# Fitting a nanobody to the charged strands of a Rieske domain

How do you grip a surface where charged and greasy side chains sit side by side? This site on a Rieske domain-containing protein from Pseudomonadota mixes arginines and aspartates with valines and isoleucines, across strands and the loops between them. A binder has to cover the nonpolar parts without stranding the charges.

The target sequence: MSFERGIVLAQLDALQDPGALVVVPHPDEPFASILLTRKGDRIAAFRNKCPHAGYPLQRSDGRVMVQEGRYIVCAAHGASFGIEDGRCAGGPCNNGDALERIAIVVRDGVVRVA

The starting nanobody: QVQLVESGGGLVQSGDSLRLSCTASGRTFSELVIGWYRQAPGKRRELVADILPEGDTLYADSVKGRFTISRDNTKDTVYLQMNSLKPEDTAVYYCNAAVLGEIPEYWGKGTQVTVSS

Co-folded model of the target and the binder:
């Protein structure tokens, strides 16, 4: 599912640095969620779908596991992905697997789909 | 560091056209998402239009069909062509620059557009 340009994903100050946050841009489509990541002056967005088995990456309480400020760890099976580039870094993901990137921009303190 | 210089504002009559320019420096222009925001007296600043490095555009509903944003990468400049101006378009217009996937954003000083009835 593609997301239309300009959709508000989050206020920037809702993301810890480093940190990650899952958002649902369309409340009536809860499985079409986006994973936001922040580290320093960089911010990224990915489709919230682990390439290993297609599960969302957050824990049942909604929190996203960030390891060492460097890796996003999928709650389902422990696959890890680089916080900035979303590329498979370990666990049950194949070399070359990556989270699907969504282009974003920060404007006036608001993270939006670009 | 990105520096933005706006020009082209002024006083015009309802129905007239204006073209605003925003020239960027201090960073590779082809990386920049450039947008125009406006703020009328007593109102919050709002997005008017923006344009991605590859040229994809977005417009506020209130200006669709009347305003056109474009970019000239040879002059490091973004233009906002404002046609069929209305008194409601009266505002200070600000140029804004950002880079996809980066948090810092940059603002120009703004240029006044006044549309008399």
């Amino acid at each position: 599912m593609s997301f239309e340009r300009g959709i508000v994903l989050a206020q920037l100050d809702a993301l810890q640095d480093p940190g990650a946050l899952v958002v649902v841009p369309h409340p009536d489509e809860p499985f079409a969620s986006i994973l936001l990541t922040r580290k320093g002056d960089r911010i990224a967005a990915f489709r919230n779908k682990c390439p290993h088995a297609g599960y969302p990456l957050q824990r049942s309480d909604g929190r996203v596991m960030v390891q060492e400020g460097r890796y996003i760890v999928c709650a389902a099976h422990g696959a890890s992905f680089g916080i900035e580039d979303g590329r498979c870094a370990g666990g049950p993901c194949n070399n070359g697997d990556a989270l699907e990137r969504i282009a974003i921009v920060v404007r006036d303190g608001v993270v939006r789909v670009a | 560091q990105v520096q933005l210089v706006e020009s082209g504002g002024g006083l015009v009559q309802s129905g007239d056209s204006l073209r605003l320019s925003c020239t960027a420096s201090g960073r590779t222009f082809s990386e920049l998402v450039i947008g125009w925001y406006r703020q009328a007296p007593g109102k919050r600043r709002e997005l008017v239009a923006d344009i991605l490095p590859e040229g994809d555009t977005l417009y506020a509903d209130s200006v669709k069909g009347r305003f056109t944003i474009s970019r000239d990468n040879t002059k490091d400049t973004v233009y906002l062509q404002m046609n069929s101006l209305k008194p409601e378009d009266t505002a200070v217009y600000y140029c804004n620059a950002a880079v996809l996937g980066e948090i810092p954003e940059y603002w120009g000083k703004g240029t006044q557009v006044t549309v008399s009835s």

Numbering runs sequentially along each chain, with no antibody scheme. The structures and effects on binding are a model's educated guesses, and none has been measured. At each step, a script makes substitutions in the parent sequence, the best design so far.

## L58I+I103M

What happens when two aliphatic side chains change shape? The binder's L58, in CDR2, rests against target R5. Its I103, in CDR3, nestles among target L12, R38, D41 and I43 and forms a backbone hydrogen bond with D41.

Predicted affinity is far lower, so the parent stays. The variant has no reliable docking position, leaving no contacts to interpret and no way to divide the blame.

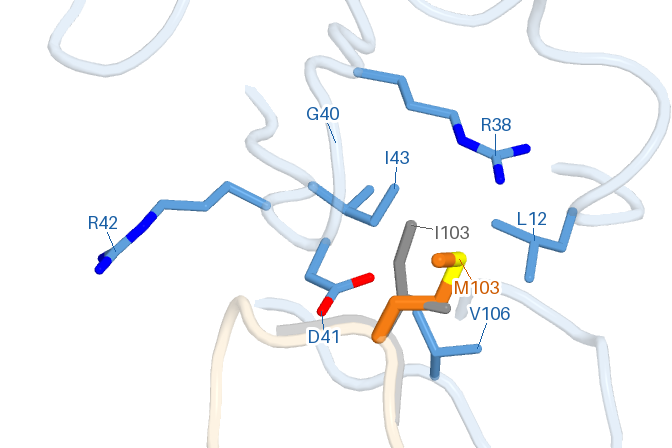
I103M near target L12, R38, D41 and I43, with the old side chain gray, the new one orange and target residues blue. These views use one predicted model apiece and draw its polar contacts as dashes; the discussion ignores those that don't recur across predictions.

## E102K

Does charge matter at E102? This CDR3 glutamate only brushes target D41, I43 and V106.

Predicted binding is essentially unchanged, and the substitution is dropped. The lysine lies near the like charge of target R42, but a flexible side chain at the rim can probably escape into solvent.

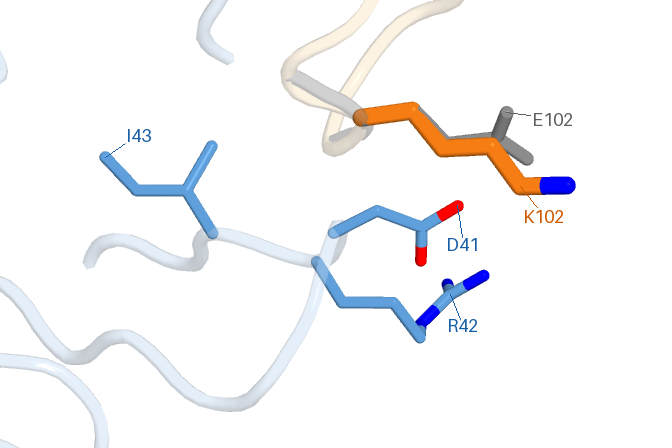
E102K beside target D41, R42 and I43.

## I34W+G35N

How does CDR1 respond to larger residues? Its I34 and G35 both just graze target R107.

The variant comes out level in the prediction and is not kept. The tryptophan finds no lasting contact. The asparagine hydrogen-bonds to target R107 while the binder's N96 lets go of that arginine, so one interaction may simply replace another.

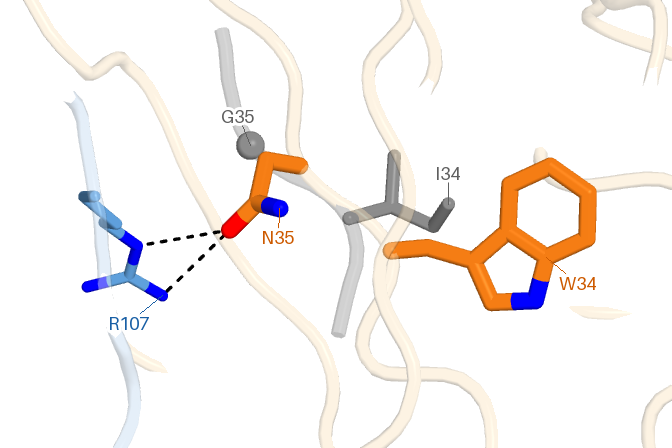
I34W and G35N with target R107.

## I34V+D50N

What if a CDR1 residue shrinks and CDR2 loses a charge? The binder's I34 is marginal to target R107, while its D50 forms a salt bridge with target R5.

The pair is predicted to destabilize the complex severely and is discarded. N50 retains a hydrogen bond to target R5, V34 has no steady partner, and the binder's W107 leaves target D108. Losing the salt bridge is a plausible cause, though the valine may contribute.

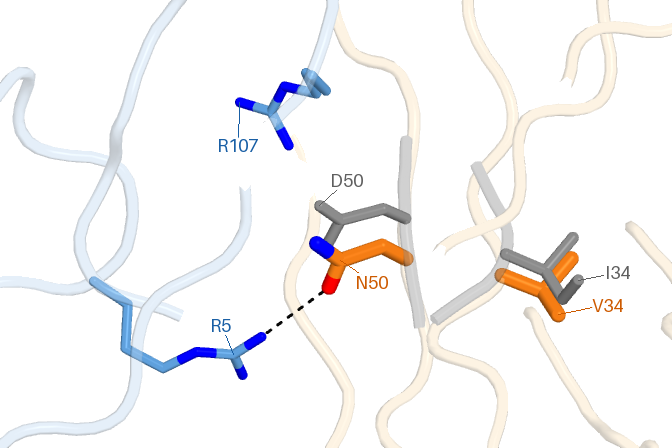
I34V and D50N with target R5 and R107.

## G101T+I103L

How do threonine and leucine suit CDR3? The binder's G101 makes backbone hydrogen bonds with target I43 and I104, and its I103 lies among target L12, R38, D41 and I43.

This is expected to be a weaker binder, so the parent stands. The backbone bonds survive and T101 leans on target I104. However, L103 trades target R38 for V106, and the binder's P104 loses target D41. The loop may sit less comfortably, through either substitution.

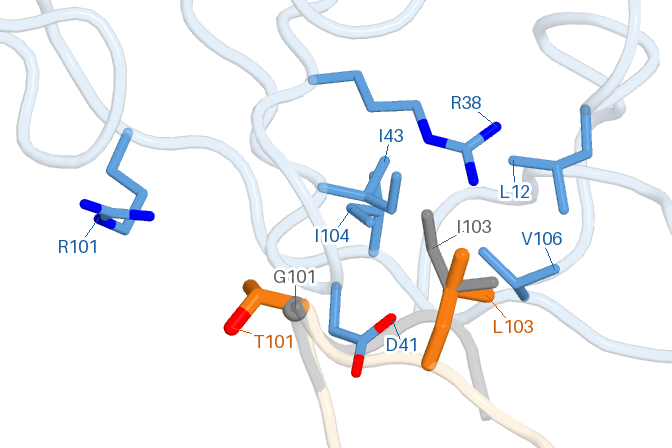
G101T and I103L near target L12, D41, I43, I104 and V106.

## I103V

What difference does one carbon make? Valine shortens the CDR3 isoleucine that meets target L12, R38, D41 and I43.

Predicted affinity is higher, and I103V joins the parent sequence. Valine keeps the same partners and the backbone bond to target D41. Elsewhere, the binder's Y37 reaches target D108 and its E105 reaches target V106, although L58 slips off target R5. The smaller side chain may let the loop settle better.

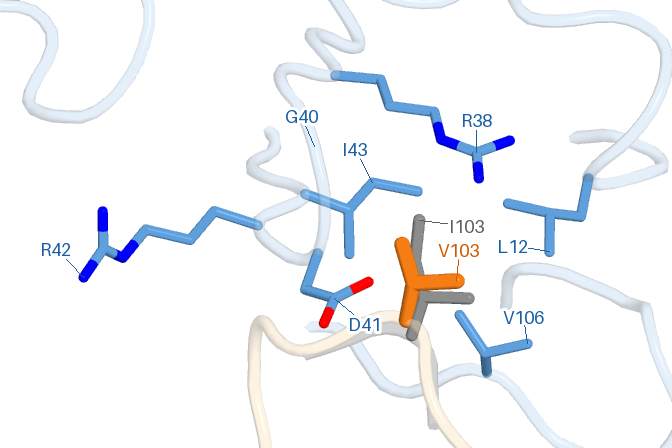
I103V among target L12, R38, D41, I43 and V106.

## G35L

What does leucine do in place of glycine? G35 in CDR1 has no side chain and scarcely meets target R107.

The variant falls far behind in the prediction and is set aside. Leucine does contact target R107, but the binder's V33 loses target V105 and its Y37 loses target R107 and D108. Nonpolar bulk seems to displace neighbors here, whereas the polar asparagine was tolerated alongside W34.

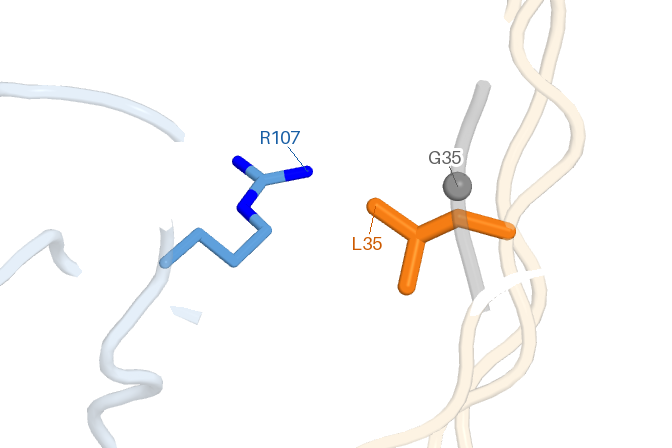
G35L beside target R107.

## D50F+A98H

Do rings belong near target R107? In the current parent, D50 in CDR2 forms a salt bridge with that arginine, and A98 in CDR3 lightly touches target V105, V106 and R107.

The pair is predicted to weaken binding drastically and is rejected. No dependable arrangement of the complex emerges. Lost charge and crowding are both possible explanations.

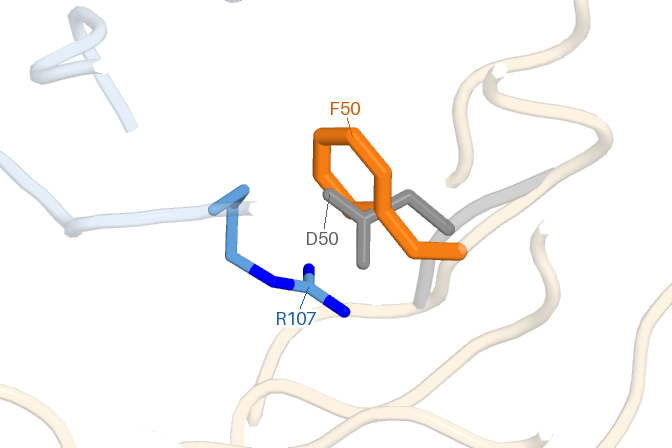
D50F near target R107, with the variant overlaid on the parent's pose.

## I34P+N96S

What about a proline in CDR1 and a shorter polar residue in CDR3? The binder's I34 skims target R107, while its N96 hydrogen-bonds to it.

Predicted affinity drops sharply, and the parent remains. The variant's placement is too uncertain to read. Proline could distort the local backbone, or serine could be too short to reach the arginine.

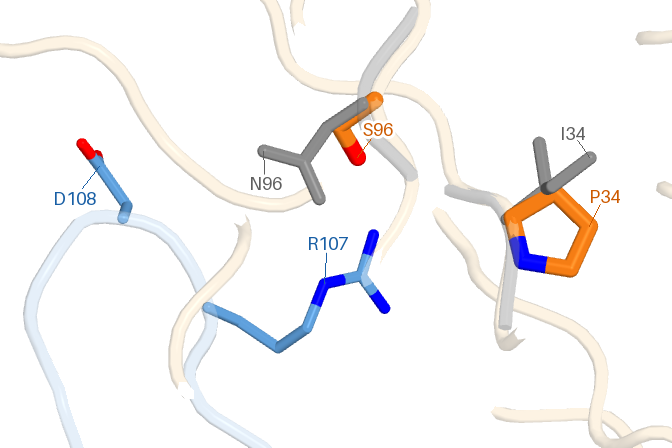
I34P and N96S near target R107 and D108, overlaid on the parent's pose.

## G101Y+E105D

How does CDR3 take an added ring and a shorter acid? The binder's G101 bonds to the backbone of target I43 and I104. Its E105 lies along target V106, R107 and D108 and hydrogen-bonds to the backbone of D108 and G109.

Together they are predicted to stabilize the complex, and both are carried forward. Y101 preserves the backbone pairing, adds a hydrogen bond with target R42, and spreads over target R101, A103 and I104. D105 retains target R107 and the bond to D108. The added surface under the ring is an appealing explanation, but neither substitution is tested alone.

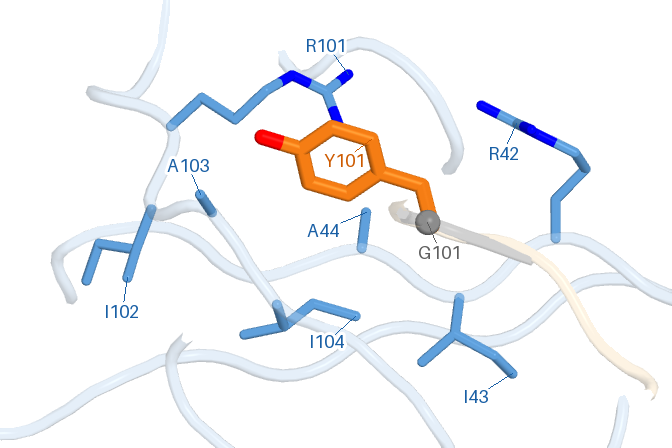
G101Y near target R42, I43, R101, A103 and I104.

## V99T

Does a residue with no regular target contact matter? V99 in CDR3 is one, and threonine gives it a hydroxyl while keeping its shape.

The variant is expected to bind more weakly and is dropped. T99 also stays clear of the target, so its own contacts offer no explanation. The binder's L52 loses target A114 and its E102 loses target R42, hinting at an indirect shift.

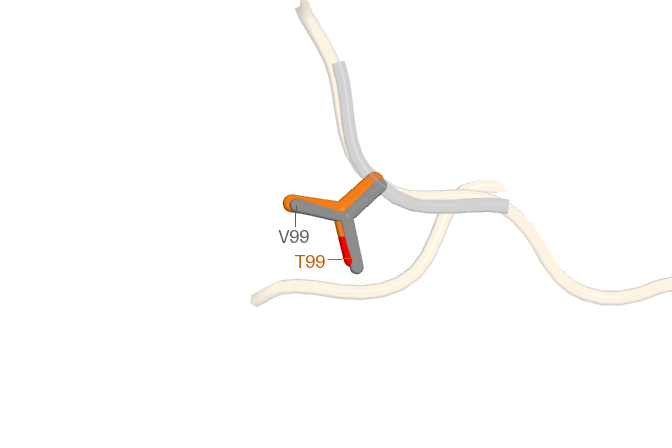
V99T, with no target residue close enough to draw.

## I34M

What happens when position 34 changes alone? Methionine replaces the branched CDR1 isoleucine at the fringe of target R107.

It comes out ahead in the prediction and enters the parent sequence. M34 makes no persistent target contact, so the interface does not explain the gain. Packing within the nanobody is one possibility.

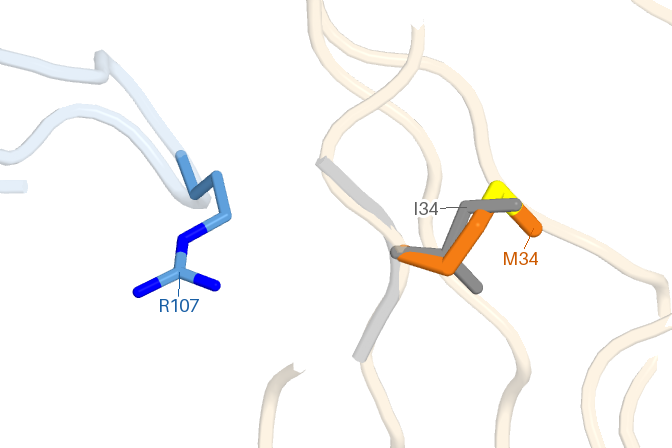
I34M with target R107.

## N96E

Should an acid face the arginine? The binder's N96, in CDR3, now rests against target R107.

Glutamate is predicted to weaken binding and is not kept. It does form a salt bridge with target R107, but the binder's A98 loses that arginine, E102 loses target R42, and V103 shifts from target V106 to I43. With the binder's D50 and D105 already nearby, another acid may cost more than it returns.

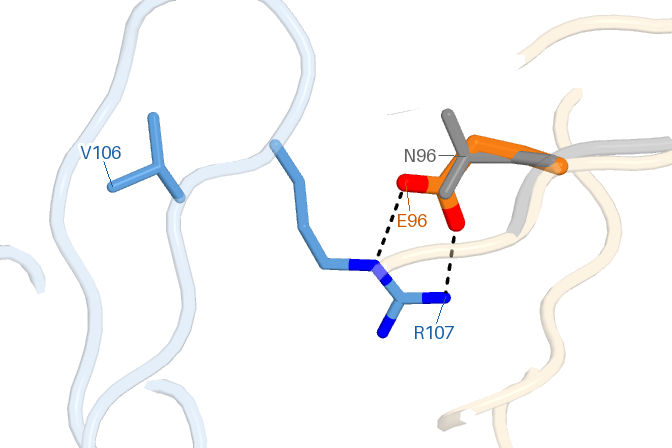
N96E beside target V106 and R107.

## V103T

Must position 103 be wholly nonpolar? The binder's V103 now touches target L12, D41 and V106, with a backbone bond to D41.

Predicted affinity hardly moves, and valine stays. Threonine contacts target L12, I43 and V106 and adds a hydrogen bond to the backbone of D41. Its valine-like shape and a satisfied hydroxyl probably explain the tie.

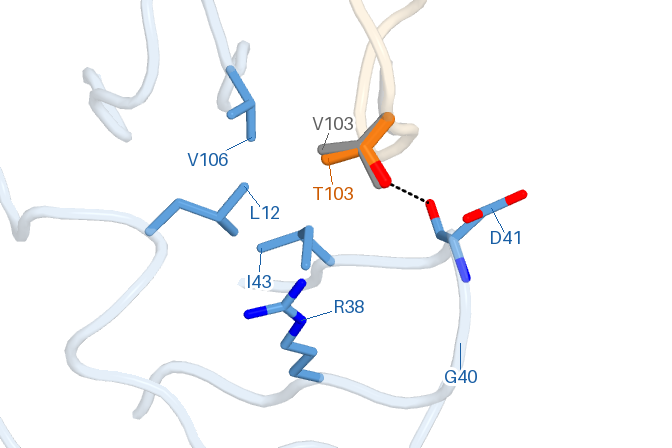
V103T among target L12, D41, I43 and V106.

## V103N

What about an amide in the same pocket? Asparagine replaces the CDR3 valine lying against target L12, D41 and V106.

This one comes out behind in the prediction, so valine stays again. N103 gains a hydrogen bond to target D41 but loses target V106. Across the residues tried here, a small side chain branched close to the backbone seems to matter more than extra hydrogen bonding.

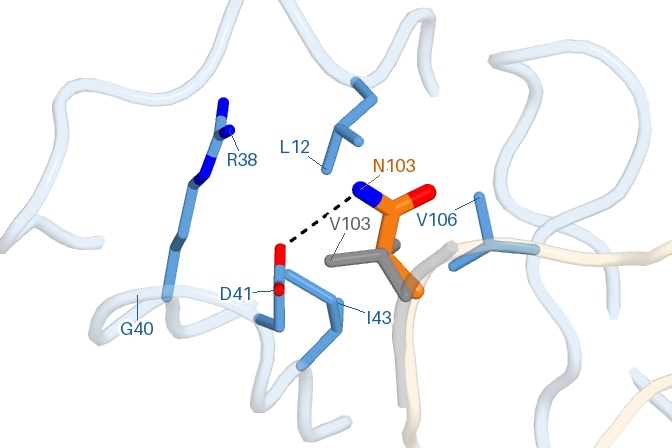
V103N near target L12, D41, I43 and V106.

## Y101G+V103I

What if two CDR3 positions revert to their starting residues? The binder's Y101 covers target R101, A103 and I104, and its V103 meets target L12, D41 and V106.

The reversal is predicted to destabilize the complex and is discarded. Glycine keeps the backbone bonds but gives up the ring's contacts, while isoleucine has the same partners as valine. This fits a useful role for tyrosine, although the isoleucine could account for the loss too.

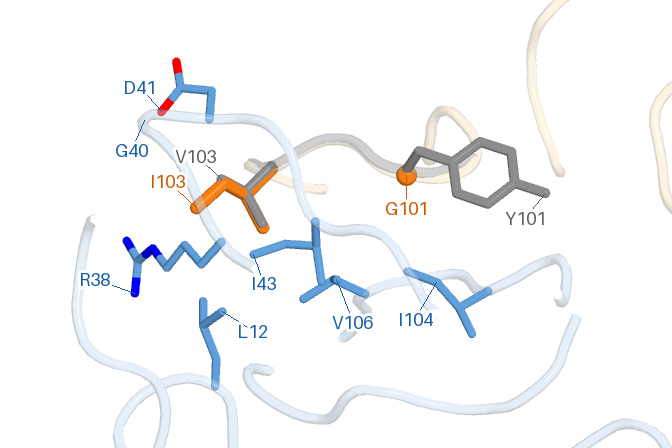
Y101G and V103I near target L12, D41, I43, I104 and V106.

## L58I

How does this CDR2 substitution behave by itself? The binder's L58 lies against target R5.

Predicted affinity is lower, and leucine is retained. Isoleucine still touches target R5, but the binder's T57 loses its backbone hydrogen bond with that residue. Branching nearer the backbone may disturb the local geometry.

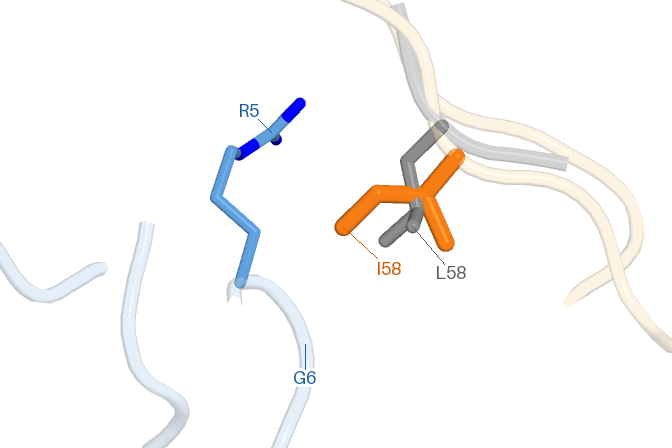
L58I beside target R5 and G6.

## The resulting design

The best design carries I34M+G101Y+I103V+E105D. It is expected to be a much stronger binder than the starting nanobody, and its interface is predicted with confidence.

Its sequence: QVQLVESGGGLVQSGDSLRLSCTASGRTFSELVMGWYRQAPGKRRELVADILPEGDTLYADSVKGRFTISRDNTKDTVYLQMNSLKPEDTAVYYCNAAVLYEVPDYWGKGTQVTVSS

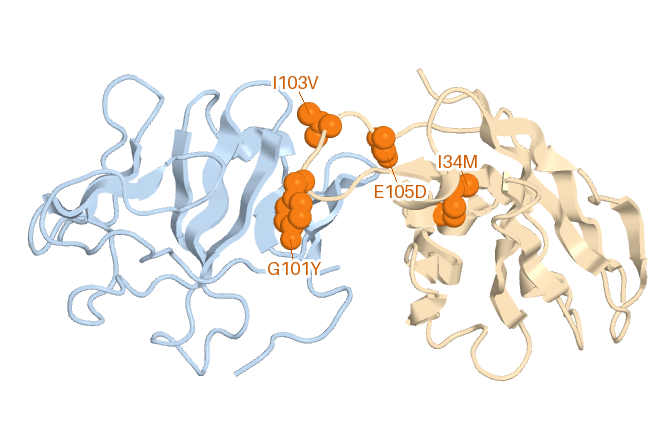
The final complex, with the target pale blue, the binder pale orange and the changed side chains as orange spheres.

## What this target wants

The predictions favor a CDR3 that pairs its backbone with target D41, I43 and I104. Binder position 103 suits valine or threonine against target L12 and V106. Tyrosine at binder position 101, covering target R101, A103 and I104, is favored in combination with aspartate at 105.

Target R5 and R107 anchor the rest. The predictions favor keeping the binder's D50, which forms salt bridges with both, along with L52, T57 and L58 around R5, and Y37, N96 and A98 around R107. The binder's framework R45 and W107 hold target D108. Its M34 and V99 are preferred despite lacking steady contacts, and charge at its position 102 appears to matter little.

The predictions argue against leucine at binder position 35, isoleucine at 58, glutamate at 96 and asparagine at 103. Removing the binder's D50 also looks risky, though it is only tried in pairs. A new contact seems to help little when it dislodges its neighbors.